User: A glutamine on one of the target's helices meets both the binder's opening loop and its third helix. The target is an AlpA family phage regulatory protein from Gammaproteobacteria, and its partner is an 86-residue minibinder.

Target: MSKQNVTDFPDRLISEKECAQMTGLCRTTRWEMEKQNNFPSKRRVGERKVMWLLSEVLCWMNSLEKTSNEAATNE

Starting binder: SLMSPELKREMAAYFSRWSTRALLNMRRAFRINLRKYRRDHARVVRSGKSRRRARDLAERISAILTTLRLFNRGLRENRRAARAAQ

Here is the predicted structure of the unmutated complex.
């Protein structure tokens, strides 16, 4: 409880392009992971835009300490 | 196609608060993804008939390389801070 992944500056919405750039994940992968509750939920903005909260995506990135792929390589 | 200076600045500020362990874990994960995308890109280029897909993959690779530089910056900052505390 002593440590939080909170930034000092205001949160903002990021575009799908920005989300892809910072995570390195393609749209299909993000979509699959969201369905499994393994990626931050997208938000609909107006009729045409989907966006994400910057803080949520960064927090998700920080929480990826132990994936099954990386744990397997420890063997 | 390039990551904006604003986004780079925001990521760098956030990564400066990450532990060395978190930065190393993410760097490793991004390196694994980089190898996959480079392999996919080479395959698409060699197949010859999807210039759009090859361009999209190249842009993805460029973004991953930019993010890797930001992880490395965070790691250098943590090393400097640890040395100053010694």
């Amino acid at each position: 409880m002593s440590k939080q992944n909170v930034t000092d500056f205001p949160d903002r919405l990021i575009s799908e392009k920005e989300c892809a750039q910072m995570t390195g994940l393609c749209r299909t992968t993000r979509w699959e992971m969201e369905k499994q509750n393994n990626f931050p939920s997208k938000r609909r903005v107006g009729e045409r835009k989907v966006m994400w909260l910057l803080s949520e995506v960064l927090c998700w990135m920080n929480s990826l300490e132990k994936t099954s792929n990386e744990a397997a390589t420890n063997e | 196609s390039l990551m904006s200076p604003e986004l780079k600045r925001e990521m760098a500020a956030y990564f400066s608060r990450w532990s060395t362990r978190a930065l190393l874990n993410m760097r490793r994960a991004f390196r694994i993804n980089l190898r996959k995308y480079r392999r996919d890109h080479a395959r698409v280029v060699r197949s010859g008939k999807s210039r759009r897909r090859a361009r999209d993959l190249a842009e993805r690779i460029s973004a991953i390389l930019t993010t890797l530089r930001l992880f490395n910056r965070g790691l250098r900052e943590n090393r400097r801070a640890a040395r100053a505390a010694q």

How are changes to the binder judged?

Model: All structures come from modelling, and their effects on binding are predicted rather than measured. Each candidate is compared with the working design, the best so far.

User: What do R60Y and I64Y do in helix 3?

Model: Computed binding goes down. The binder's Arg60 and Ile64 only graze the target loop around Gly24 and Cys26, whereas the tyrosines rest against those residues. Two bulky rings may suit this loop poorly despite the closer contact, so the starting design stays.

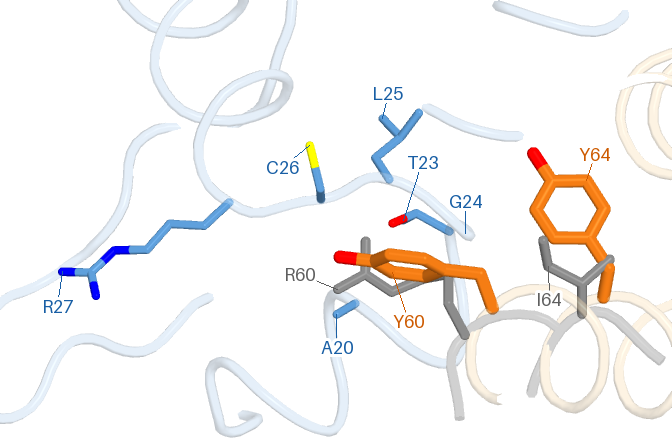
R60Y and I64Y near target Gly24 and Cys26, with old side chains gray, new ones orange and target residues blue. In every panel, a dashed line is a polar contact in that particular model; the discussion ignores those that don't recur across predictions.

User: And E6F, in helix 1?

Model: It sends computed binding far down. The binder's Glu6 forms a salt bridge with target Arg12, which phenylalanine cannot supply. That loss may contribute, but the candidate has no reliable placement to inspect.

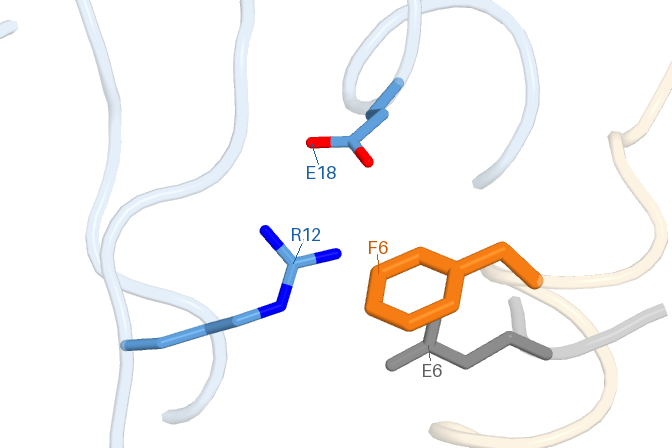
E6F beside target Arg12 and Glu18.

User: What about M11L in helix 1 with F30H in helix 2?

Model: Computed binding goes up, and both enter the working design. Leucine keeps methionine's contact with target Met22. Histidine gives up phenylalanine's contact with target Met61, stays against Thr23 and uses its polar ring to hydrogen-bond to the Met22 backbone. Binder Arg21 also gains a salt bridge to target Glu65. This candidate alone cannot divide the credit.

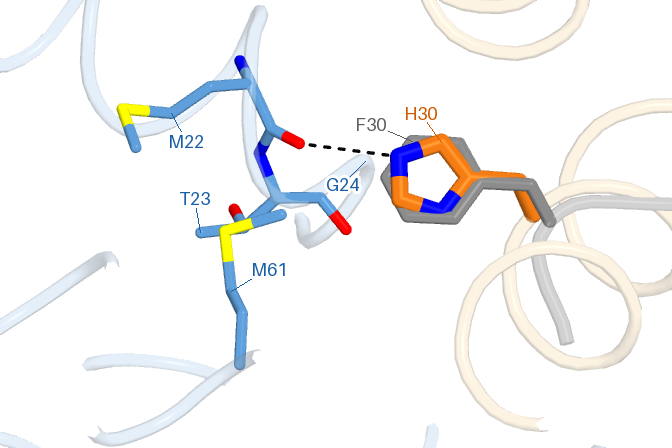
F30H among target Met22, Thr23 and Met61.

User: How do E10L and L11F fare in helix 1?

Model: Computed binding drops steeply, and no dependable complex emerges. In the working design, binder Glu10 pairs with target Arg12 and lies against Leu54, while binder Leu11 meets target Met22. Losing the charge, adding a wide ring, or both could be responsible.

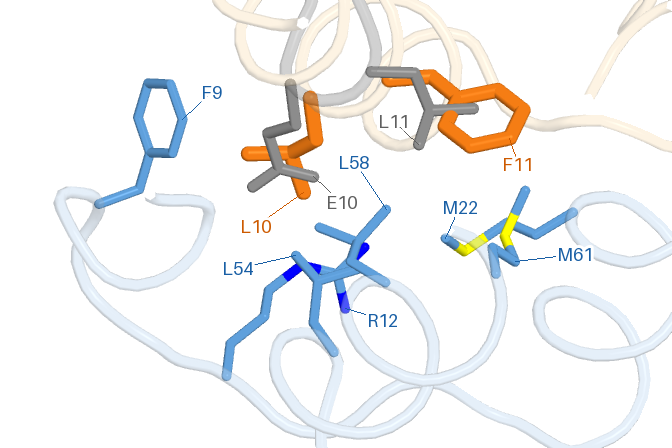
E10L and L11F with target Arg12, Met22 and Leu54.

User: What follows from K36M in helix 2?

Model: Computed binding falls. Binder Lys36 makes a salt bridge with Glu75 at the target's end, while neutral methionine finds no lasting partner. The positive charge seems useful here.

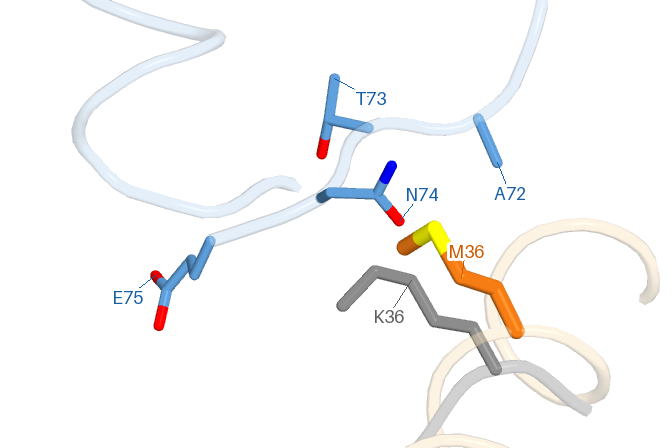
K36M near target Thr73 and Glu75.

User: Suppose M3N in the opening loop accompanies I32G in helix 2?

Model: Computed binding goes down sharply. Asparagine only brushes target Gln21, where methionine nestles, and glycine loses isoleucine's contact with target Asn69. The binder shifts, bringing its Leu2 against target Gln21. Both changes remove nonpolar surface, and glycine can also loosen a helix, so either may hurt.

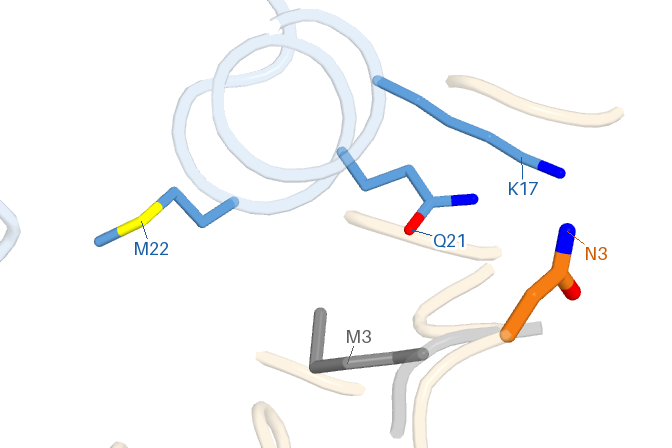
M3N beside target Lys17, Gln21 and Met22.

User: And S1Y at the binder's tip, with Y37H in helix 2?

Model: The pair takes computed binding far down. Binder Tyr1 keeps serine's backbone hydrogen bond to target Gln21 and adds contact with Lys17. Binder His37 loses tyrosine's faint contacts with target Gly24 and Cys26, and the bridge from binder Arg21 to target Glu65 disappears. Neither change can be blamed individually.

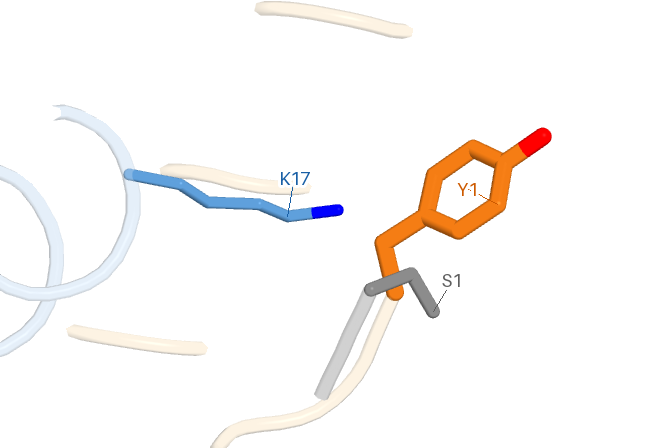
S1Y next to target Lys17.

User: What does L11M do by itself?

Model: Computed binding holds about level, so leucine stays. Either nonpolar side chain covers target Met22. Elsewhere, the binder gains contacts with target Phe9 and Thr73 but loses its salt bridge to Asp8. The tie suggests that F30H accounts for the earlier rise.

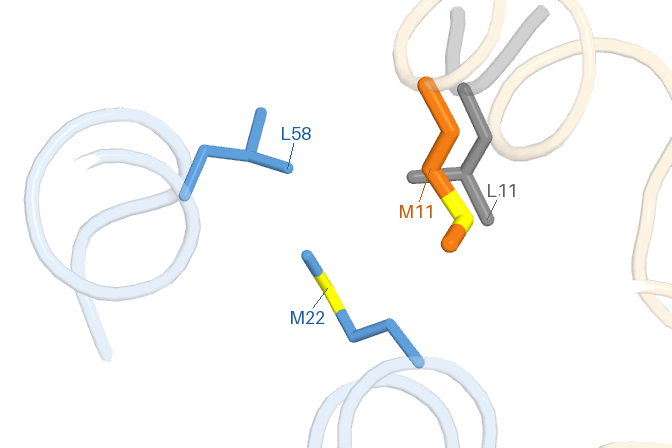
L11M with target Met22 and Leu58.

User: How about Y37T in helix 2?

Model: There is a large fall in computed binding, and the binder's placement becomes uncertain. Its Tyr37 only skims target Gly24 and Cys26, so the contacts do not explain the size. The ring may support the binder's own fold, and beta-branched threonine generally suits helices poorly.

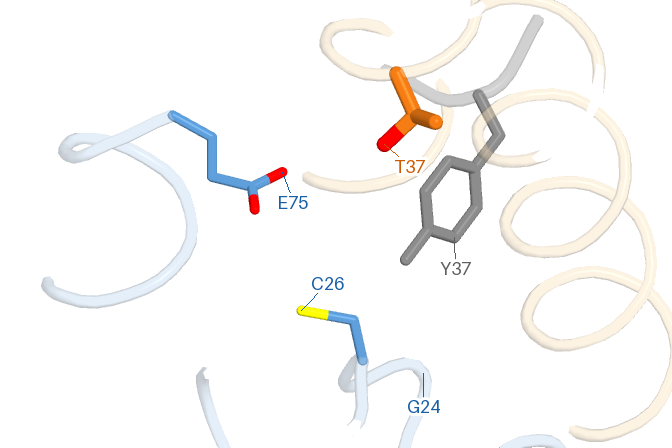
Y37T near target Gly24, Cys26 and Glu75.

User: What happens with S1E plus R28W in helix 2?

Model: Computed binding goes down. Binder Glu1 retains the backbone hydrogen bond to target Gln21 and leans on Lys17. Binder Arg28 has no steady partner here, and tryptophan hardly reaches target Lys66. An exposed ring may be costly, though its effect is not isolated.

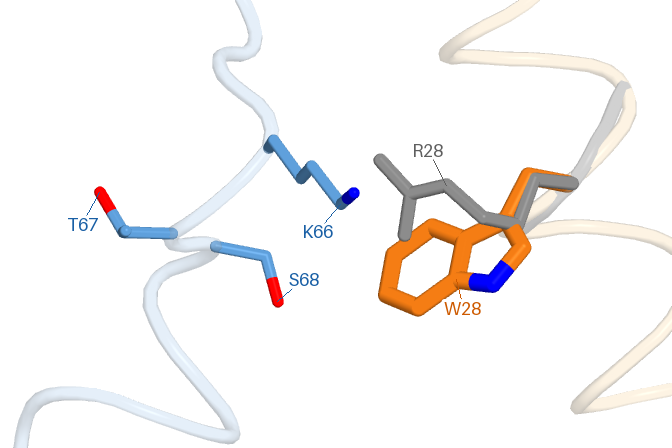
R28W near target Lys66, Thr67 and Ser68.

User: And E6W together with W18S, in the loop after helix 1?

Model: Computed binding declines greatly. Binder Trp6 trades the salt bridge to target Arg12 for packing there and on Glu18, which it also hydrogen-bonds. Binder Trp18 covers target Leu58, Met61 and Asn62, but little serine merely grazes Asn62. New contacts appear elsewhere, while binder Ala13 leaves target Phe9 and binder Arg17 loses its bridge to target Asp8. Lost charge pairing and lost nonpolar cover are both plausible causes.

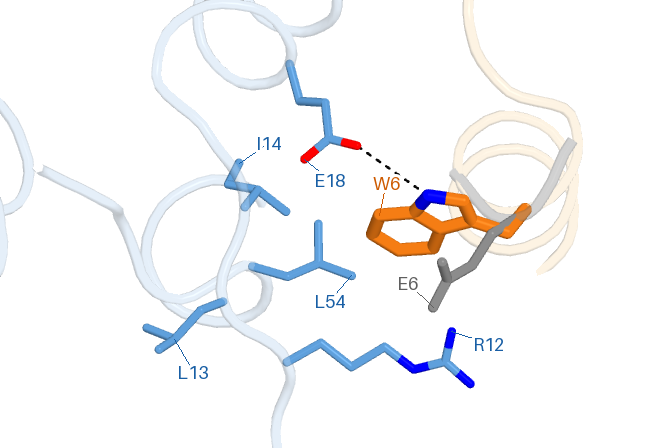
E6W among target Arg12, Glu18 and Leu54.

User: What about M26A and H30F, both in helix 2?

Model: Up goes computed binding, and both are carried forward. Alanine largely withdraws from target Met61 and Leu64, where methionine sits. Phenylalanine gives up histidine's hydrogen bond but reaches both residues as well as target Thr23. Since histidine appears preferable alongside binder Met26, the smaller neighbor may give phenylalanine room. Other contacts rearrange too, and the salt bridges from binder Glu6 and Arg21 are lost, so neither looks indispensable.

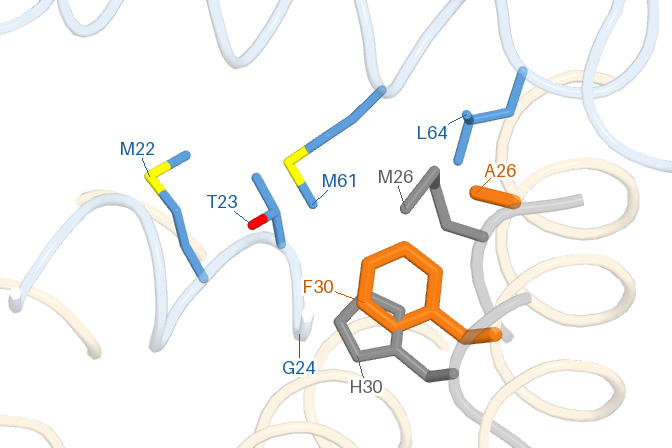
H30F and M26A with target Thr23, Met61 and Leu64.

User: How does N33M do, along the same helix?

Model: Computed binding is essentially unchanged, and the working design keeps asparagine. Binder Asn33 rests on target Ala72, whereas methionine lightly touches target Thr23 and Leu25, apparently an even trade.

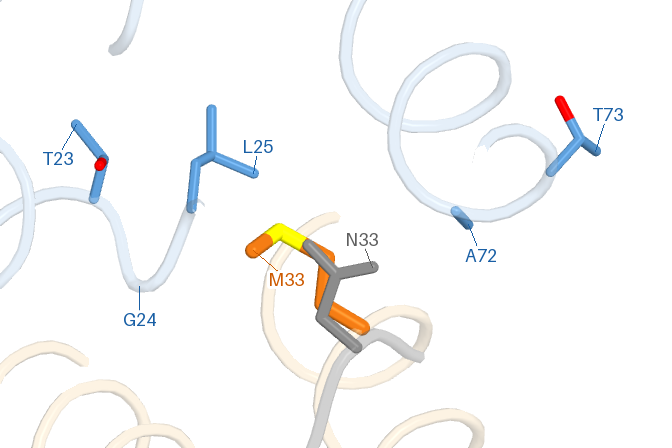
N33M near target Thr23, Leu25 and Ala72.

User: And E10A in helix 1?

Model: Computed binding goes down a long way. Binder Glu10 lies against target Phe9 and salt-bridges to Arg12. Short, uncharged alanine scarcely reaches that arginine, and the binder shifts, its Phe15 meeting target Leu58. The charge pair probably helps position helix 1, which also fits the candidate containing E10L.

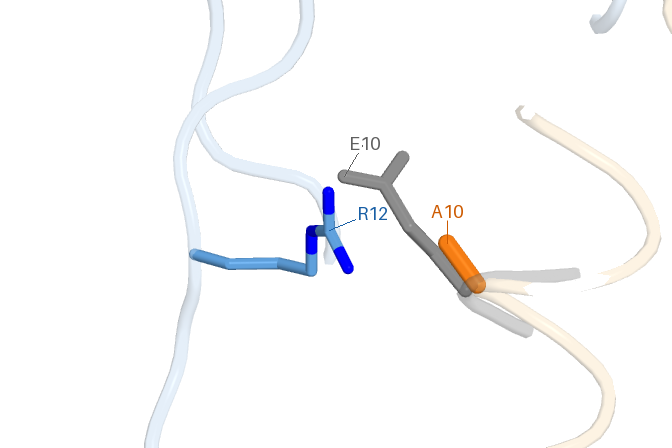
E10A beside target Arg12, with the old binder laid onto the new pose.

User: What does F30W do in helix 2?

Model: It brings computed binding down. Tryptophan keeps phenylalanine's contacts with target Thr23, Met61 and Leu64 and adds Trp60, but binder Thr67 loses its hydrogen bond to the target's Met22 backbone. The larger ring may crowd its surroundings.

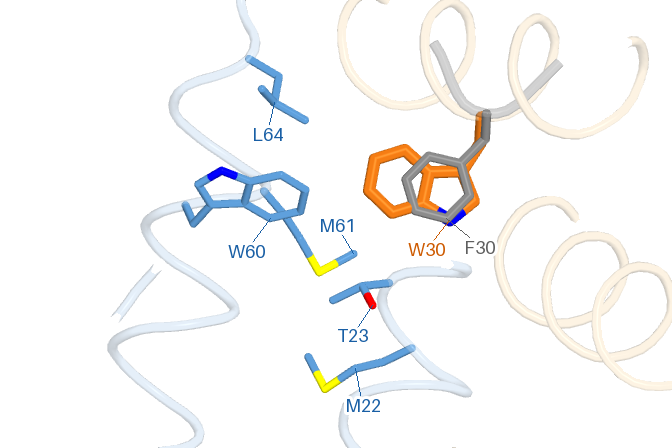
F30W among target Met22, Thr23, Trp60, Met61 and Leu64.

User: And W18M, in the loop after helix 1?

Model: Computed binding goes up, and the change is kept. Of tryptophan's target partners, Leu58, Met61 and Asn62, methionine retains only Asn62. Some contacts fade elsewhere, but binder Leu7, Glu10 and Tyr14 gain target Met22, Leu54 and Asn62, respectively. A flexible side chain may let helix 1 settle while offering more nonpolar surface than serine.

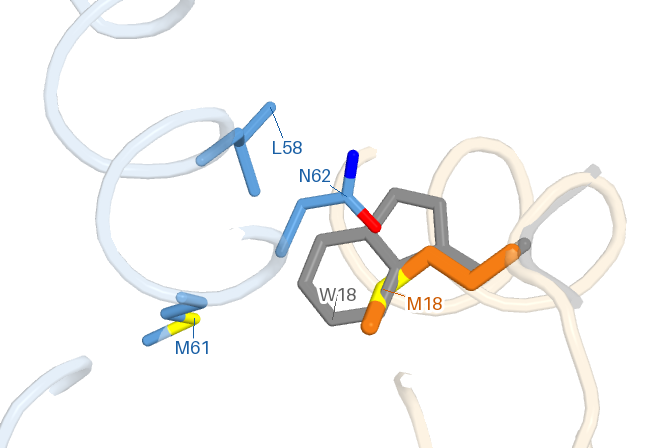
W18M with target Leu58, Met61 and Asn62.

User: Which design comes out best overall?

Model: The one carrying M11L, W18M and M26A, with position 30 back at phenylalanine. Its computed binding is far above the start's, and its interface is confidently modelled.

Final binder: SLMSPELKRELAAYFSRMSTRALLNARRAFRINLRKYRRDHARVVRSGKSRRRARDLAERISAILTTLRLFNRGLRENRRAARAAQ

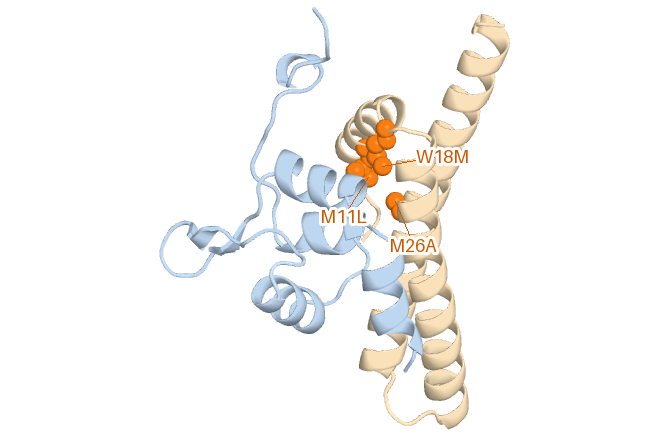
The whole final complex, with the target pale blue, the binder pale orange and side chains differing from the start as orange spheres.

User: What does this target want from a binder?

Model: The predictions favor nonpolar packing flanked by charge pairs. Binder Glu10, facing target Arg12, is the best-supported charge. Binder Arg17 and Arg28 pair with target Asp8 and Glu70 in the final model, and lysine beats methionine at position 36.

Target Met22 accepts leucine or methionine at binder position 11, while the opening loop's backbone hydrogen-bonds to target Gln21. Near target Met61 and Leu64, the favored binder combination is Phe30 with small Ala26, and flexible Met18 lies against target Asn62. Binder Tyr37 is worth keeping despite its sparse contacts.

The predictions discourage removing the charge at binder position 10, putting phenylalanine at 6, enlarging 30 to tryptophan, or placing tyrosines at both 60 and 64. Extra contact from a bigger ring does not reliably raise computed binding.